Researcher: The target is an HTH domain protein, with this sequence: MDPVDVLRVLGNKYNAEILEATHAPKSAQELSDELDIPIATSYRRIEELSEHDLLKLEGKELSDEGRRTKVYRRQVDEISVQFGVNETTVETKERTEAKNALVDVWSDLGADSSE

The starting design is a 94-residue minibinder: PTFMELVVKVADAFLNKDYKKLAKLTEKAEKKVGDSDDYYNMVQVLRELVKLGIEYDDDDNPEIKELYKDFKEMFKVVFGGEDLDEALAALRKQ

Folding the sequences together gives this model.
Amino acid sequence: MDPVDVLRVLGNKYNAEILEATHAPKSAQELSDELDIPIATSYRRIEELSEHDLLKLEGKELSDEGRRTKVYRRQVDEISVQFGVNETTVETKERTEAKNALVDVWSDLGADSSE
Amino acid sequence: PTFMELVVKVADAFLNKDYKKLAKLTEKAEKKVGDSDDYYNMVQVLRELVKLGIEYDDDDNPEIKELYKDFKEMFKVVFGGEDLDEALAALRKQ
């Protein structure tokens, strides 16, 4: 993840709003509707954010209209920018805490979680 | 033909300004949407290309150029990274 490229991506119109909205999985159509943007723009922003590991395809769901749709979830909850003397750094806090908690729970309770 | 092949043919018709063929192929693509939301959304963009192409029969219309640029990126997303320009080149060699 190139820090300067992340800053450029965050500066593009709608990308911060898309990251806010994708705290839960969203389809391109849902983003288009919620943000009032053209559907082609929604796909473009999804690709852009995904290329920089800020958004990820989570899976497929059934839309309200009964179609199979891809849904995407943001991969970070926090992005910090630090400006040094001749250096800019960008740090991300991934949603790994939730993933780590899930893995830990599965390890402790996997076979014991009667299904 | 597959849905992707039809979309490539639509793009080719658009670049050749064959708006009757563009409209006809877009209708064919619609019949192959199935239950895919991505394919459904692609057809809506194709219909917008038809509408703007007919309305603005103009080589340098910036709205059409921007929509086509967005369509190329959408193609990449919908078809798992496929490049439209490469697909057009392959079509034209046939």

Modeller: Every structure and outcome here is computed, not measured in an assay.

Researcher: The first trial is V78D, in the binder's helix 4. The starting design has no reliable pose on the target, so the valine's contacts are unknown. Is this swap predicted to strengthen or weaken the complex?

Modeller: To weaken it, so the start remains the template, the best design so far. The variant cannot be placed reliably either. Aspartate may be putting charge where a nonpolar side chain is needed.

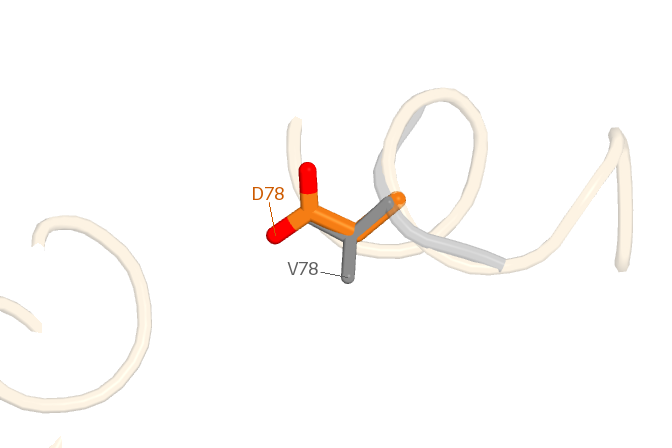
Binder swap V78D, with the old binder overlaid on the new pose, the old side chain gray and the new one orange; target residues, blue in close-ups, are too distant to appear. Here and below, any dashes link polar atoms that lie close in one sampled model; some don't hold up in repeat predictions, and the text doesn't count them.

Researcher: D37I/N41E removes one negative charge from binder helix 3 and adds another a turn away. What is the expected affinity change?

Modeller: A decrease. With no trustworthy pose and two swaps together, neither can be singled out.

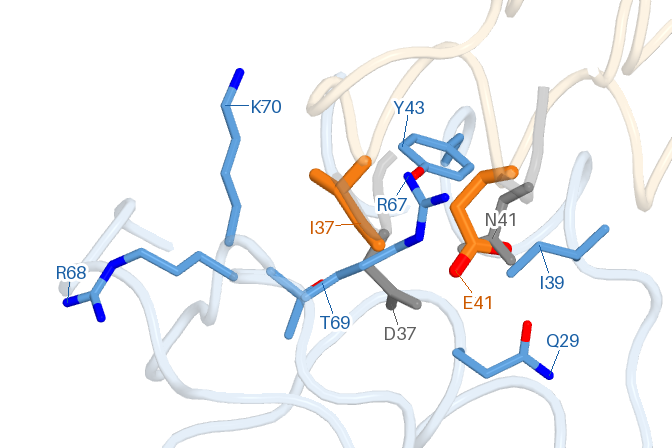
D37I/N41E with target residues including Q29, Y43, R67 and T69.

Researcher: M74Q makes a helix 4 side chain polar at similar length. What's the predicted binding outcome?

Modeller: A reduction. The pose stays uncertain, so lost hydrophobic packing is only a possibility.

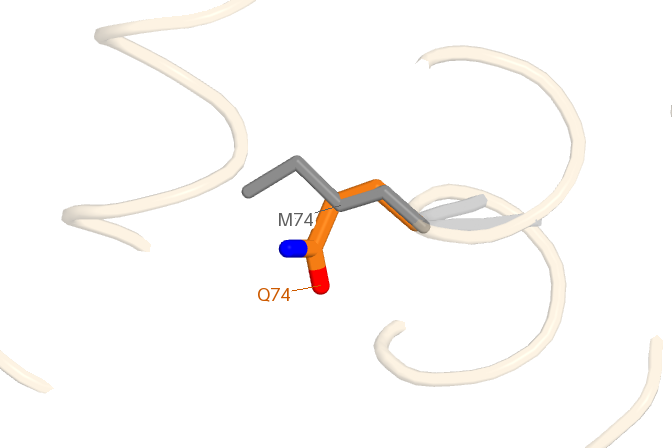
M74Q, with the old binder overlaid on the new pose and no target residue near enough to draw.

Researcher: Y40Q/V78Y takes an aromatic ring from helix 3 and adds one to helix 4. Would that be a step backward for this binder?

Modeller: Yes, predicted binding worsens. There are no dependable contacts to explain why.

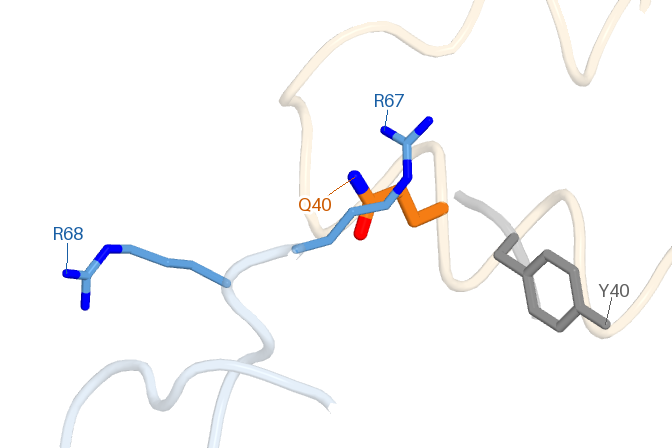
Y40Q with target R67 and R68.

Researcher: Does V45W, which puts a large ring system in helix 3, enhance modelled binding?

Modeller: No, it reduces it. Tryptophan may be too bulky here, though the binder's placement is too uncertain to show a clash.

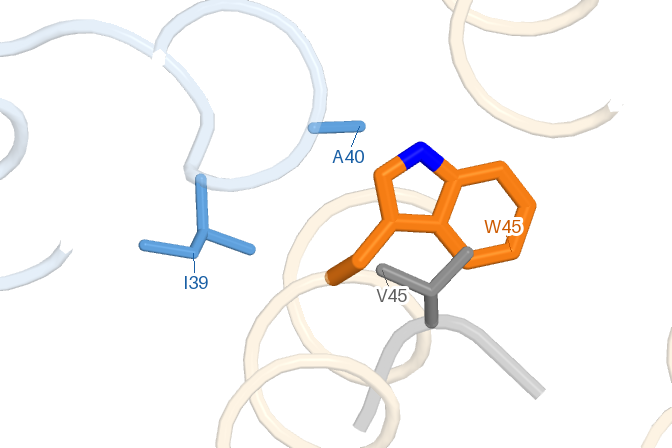
V45W with target I39 and A40.

Researcher: D38W/M74L trades an acid for an aromatic in helix 3, and methionine for a branched side chain in helix 4. Does it strengthen or weaken the modelled complex?

Modeller: It weakens it. The pose is unresolved, and either swap could be responsible.

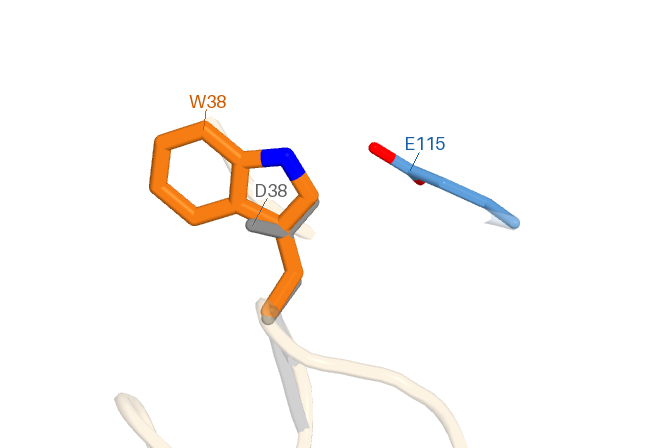
D38W with target E115, the old binder overlaid on the new pose.

Researcher: What is the expected affinity change for D70W, in helix 4?

Modeller: A decrease, again without a dependable pose. The cost could come from losing the negative charge or from adding bulk.

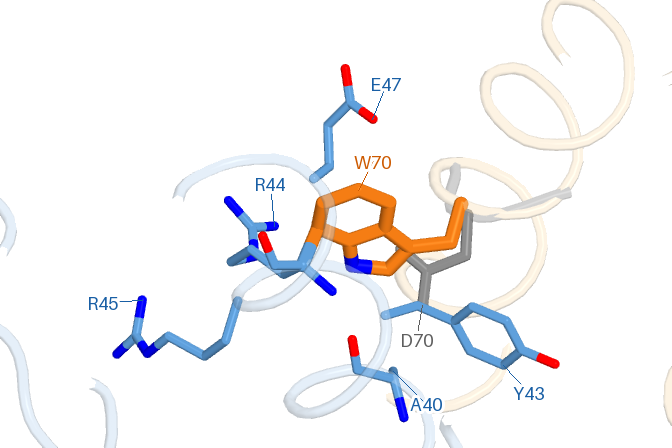
D70W with target A40, Y43, R44, R45 and E47, the old binder overlaid on the new pose.

Researcher: V45I lengthens the helix 3 valine by one carbon. What's the computed binding outcome?

Modeller: No meaningful shift, so the template keeps valine. Isoleucine just grazes target I39, probably too lightly to matter. Unlike tryptophan, it stays close to valine's size and shape.

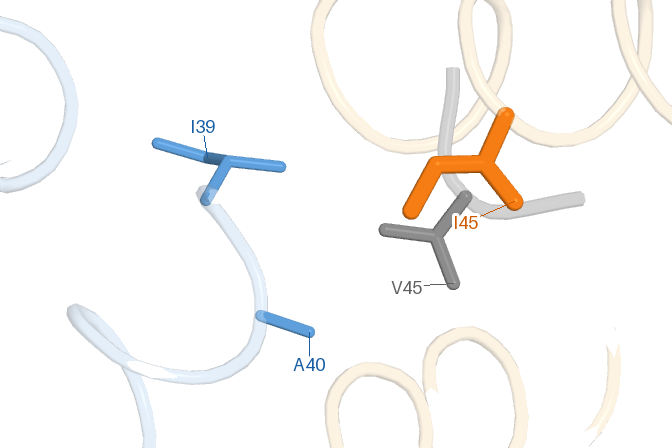
V45I with target I39 and A40.

Researcher: Would V77K, which adds a positive charge to helix 4, be a step backward?

Modeller: Yes, binding is predicted to worsen. No contacts can be trusted, but a long, charged side chain may be a poor substitute for a compact, nonpolar one.

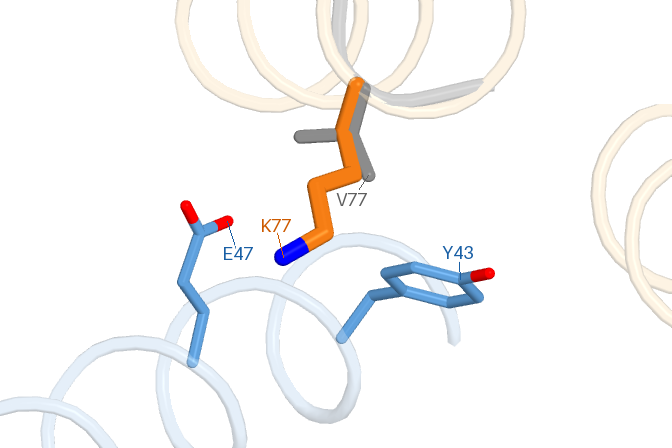
V77K with target Y43 and E47, the old binder overlaid on the new pose.

Researcher: D35N/V77R neutralizes a binder loop aspartate and puts arginine at that same helix 4 position. Does it enhance predicted binding?

Modeller: No, it reduces it, and the pose remains unsettled. That fits a dislike of positive charge at binder position 77, although D35N may contribute.

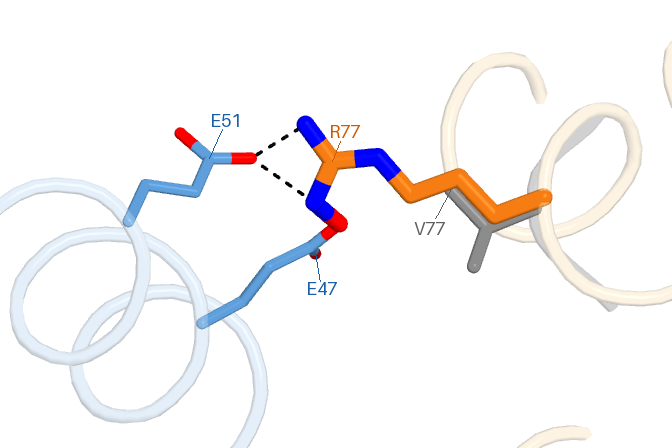
V77R with target E47 and E51, the old binder overlaid on the new pose.

Researcher: A11V/V45T adds bulk in helix 1 and a hydroxyl in helix 3. Is it expected to strengthen or weaken the complex?

Modeller: Neither, so the start is still the template. There is no reliable pose, but threonine, isoleucine and valine are all compact and beta-branched, suggesting that size matters more than polarity at binder position 45.

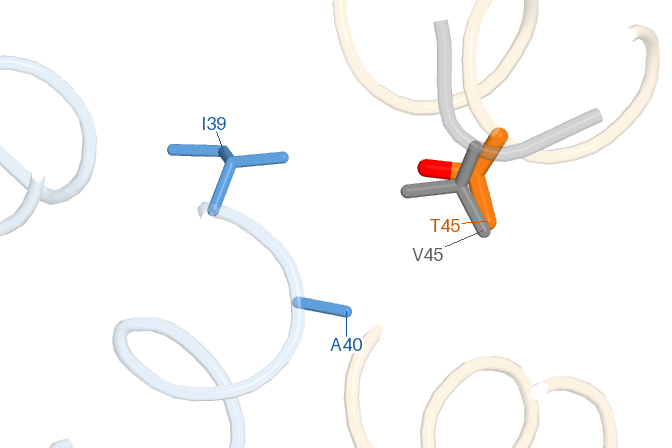
V45T with target I39 and A40.

Researcher: D37Q replaces a helix 3 aspartate, whose contacts are unknown, with a longer, neutral amide. What is the expected affinity change?

Modeller: An increase, and this variant becomes the template. The binder now has a credible pose. Its Q37 hydrogen-bonds to target S63 and rests against S63, R67 and T69, while its backbone pairs with that of target R68. Glutamine plausibly offers the reach and hydrogen bonding that these target strands suit. The isoleucine tried earlier has no polar side-chain group, though it came with N41E.

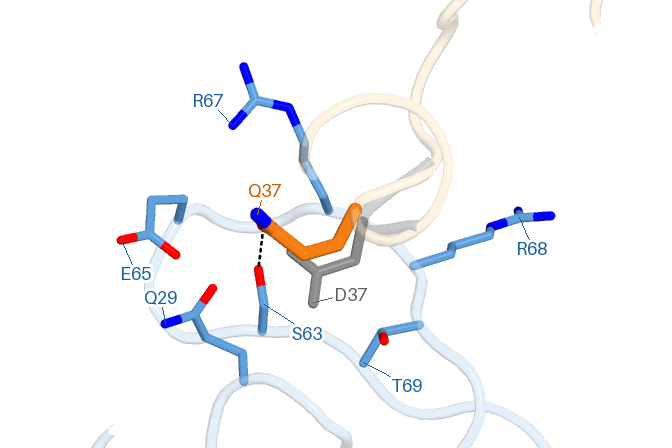
D37Q with target Q29, S63, E65, R67, R68 and T69.

Researcher: E66D/E73A shortens two helix 4 side chains. Binder E66 forms a salt bridge with target R44, while binder E73 lies against R44 and near target E47. What's the predicted binding outcome?

Modeller: A large improvement, and both swaps enter the template. Binder D66 has no lasting target contact, A73 sits against target R44 and E47, and binder K76 gains salt bridges to target E47 and E51. Relieving the repulsion between two glutamates probably outweighs the lost salt bridge, but neither swap is isolated here.

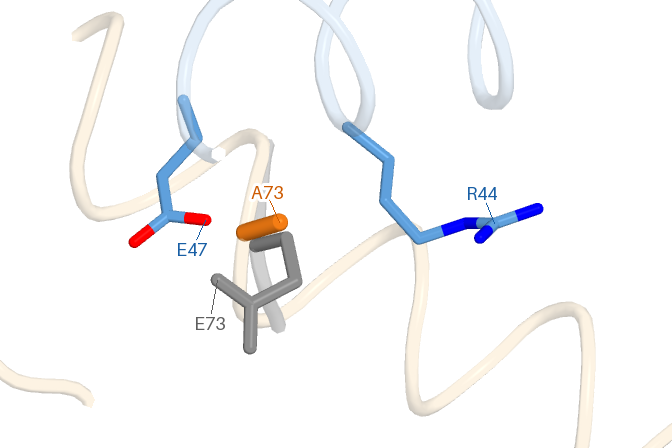
E73A with target R44 and E47.

Researcher: Binder M74 leans on target Y43, and G80, in a binder loop, brushes target K70. Would M74F/G80K be a step backward?

Modeller: Yes, modelled binding worsens sharply. Both new residues keep those contacts, but binder V78 loses its packing against target Y43. The rigid phenylalanine may disturb that cluster, or lysine may strain the loop and repel target K70.

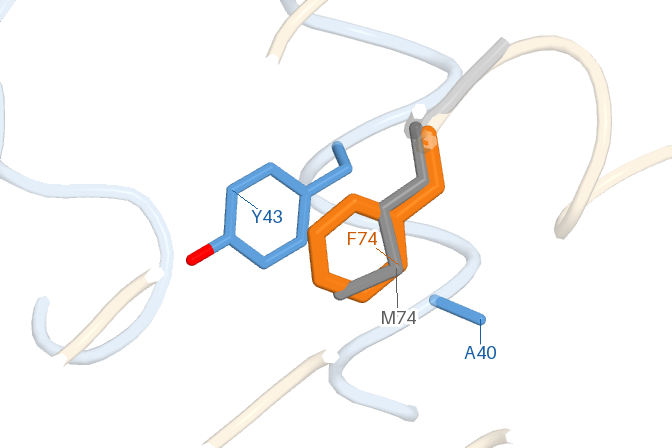
M74F with target A40 and Y43.

Researcher: T26I/Y39A changes residues in binder helices 2 and 3, neither in steady contact with the target. Does it enhance binding?

Modeller: No, predicted binding is essentially unaltered, and the template stays. The replacements make no consistent target contact either, which probably explains the tolerance.

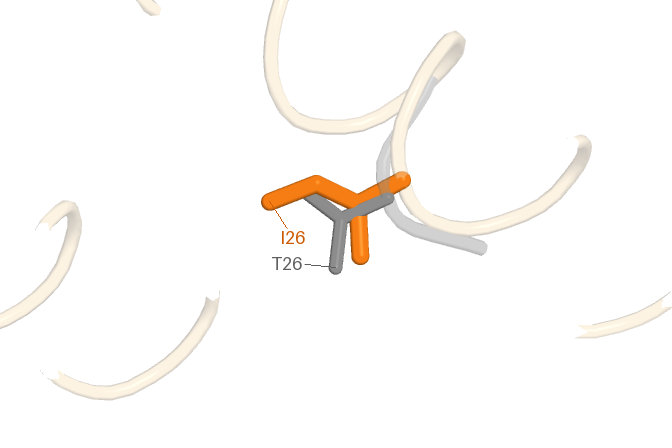
T26I, with no target residue near enough to draw.

Researcher: M74I changes only the methionine resting on target Y43. Does it strengthen or weaken the computed complex?

Modeller: It weakens it. Isoleucine touches target A40 as well as Y43, yet binder V78 again loses contact with Y43. Glutamine also fares worse alone, as do leucine and phenylalanine in paired swaps. Methionine's flexible, unbranched, nonpolar chain may best let its neighbours settle around the tyrosine.

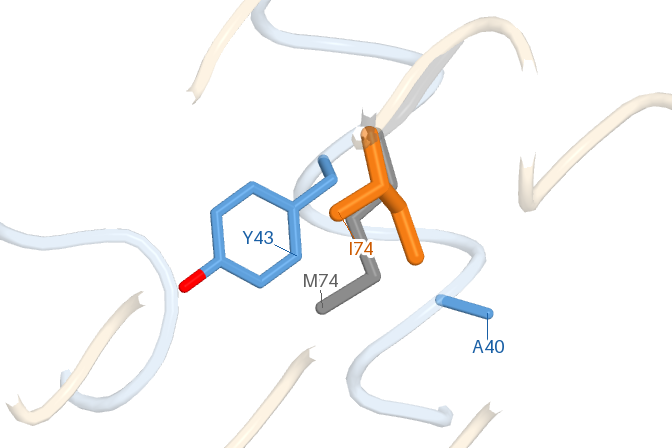
M74I with target A40 and Y43.

Researcher: Binder N41, in helix 3, lies against target I39 and Y43 and hydrogen-bonds to Y43. What is the expected affinity change for N41R?

Modeller: A large decrease. Arginine keeps the contact with target I39, hydrogen-bonds to target Q29 and forms a salt bridge with target E65, but no longer engages Y43. A short amide fitted to that tyrosine seems worth more than the new bonds. The earlier decline with D37I/N41E is consistent with this.

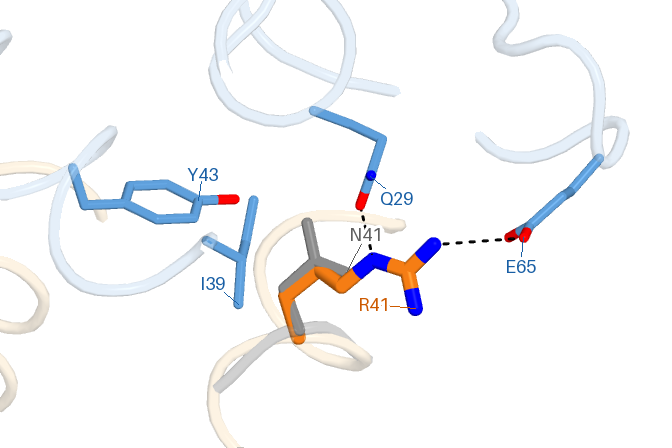
N41R with target Q29, I39, Y43 and E65.

Researcher: Binder D35 meets target R68 through packing, a salt bridge and a hydrogen bond between backbones. Binder D70 touches target A40 and R44, forming a salt bridge with the latter. What's the predicted binding outcome of D35W/D70I?

Modeller: A large reduction, and the binder can no longer be placed with confidence. Neither hydrophobic replacement can balance an arginine's charge, which is the likely cause. Their shares are unclear, though D70W and D35N/V77R each remove one of these acids and also fare worse.

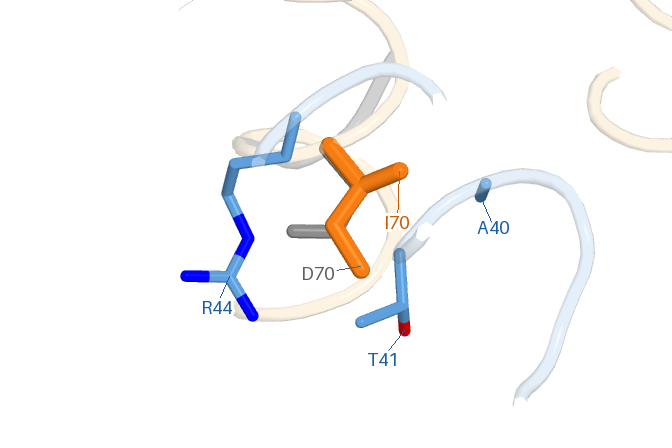
D70I with target A40, T41 and R44, the variant overlaid on the earlier design's pose.

Researcher: Binder A73 sits against target R44 and E47, while K93, in binder helix 5, has no persistent target contact. Would A73G/K93A be a step backward?

Modeller: No, it is a predicted step forward, and both swaps join the template. Binder G73 only skims target E47, A93 has no steady partner on the target, and binder D70 gains packing and a hydrogen bond with target T41. Removing the methyl group may let helix 4 settle closer, in keeping with the earlier trimming at this position, but K93A could also contribute.

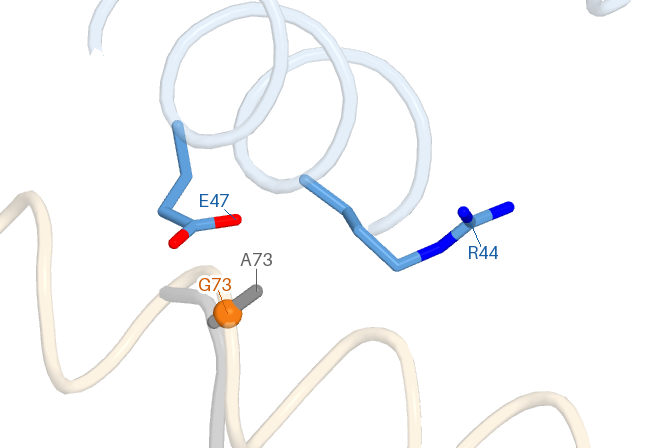
A73G with target R44 and E47.

Researcher: Which design ranks highest overall?

Modeller: The one carrying D37Q/E66D/E73G/K93A relative to the start. Its predicted binding is far better than the start's, and its interface is modelled with confidence: PTFMELVVKVADAFLNKDYKKLAKLTEKAEKKVGDSQDYYNMVQVLRELVKLGIEYDDDDNPEIKDLYKDFKGMFKVVFGGEDLDEALAALRAQ

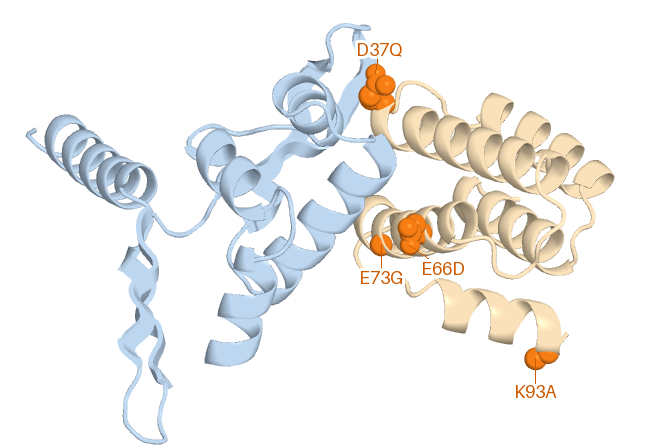
The whole final complex, with the target pale blue, the binder pale orange and side chains that differ from the start as orange spheres.

Researcher: What does this target want from a binder?

Modeller: The predictions favor a close fit around target Y43. From helix 4, binder M74, V77 and V78 supply nonpolar packing, with methionine preferred at 74, and the two valines also hydrogen-bond through their backbones to target K70. From helix 3, the short, polar D38 and N41 hydrogen-bond to that tyrosine, and to target T69 and Q29 respectively. A compact side chain at binder position 45 suits target A40.

Along the target's strands, they favor glutamine at binder position 37 to reach target S63, and aspartate at 35 to pair with target R68, while binder Y40 rests on target R67. Along the target's helix, they favor aspartate at binder position 70 for target T41 and R44, and lysine at 76 for target E47 and E51. Binder position 73 appears best tiny and uncharged, though that rests on paired swaps.

They argue against an acid facing target E47, replacing the binder aspartates that meet the target's arginines, charge at binder positions 77 and 78, large side chains at 41 and 45, and any new contact gained at the expense of target Y43.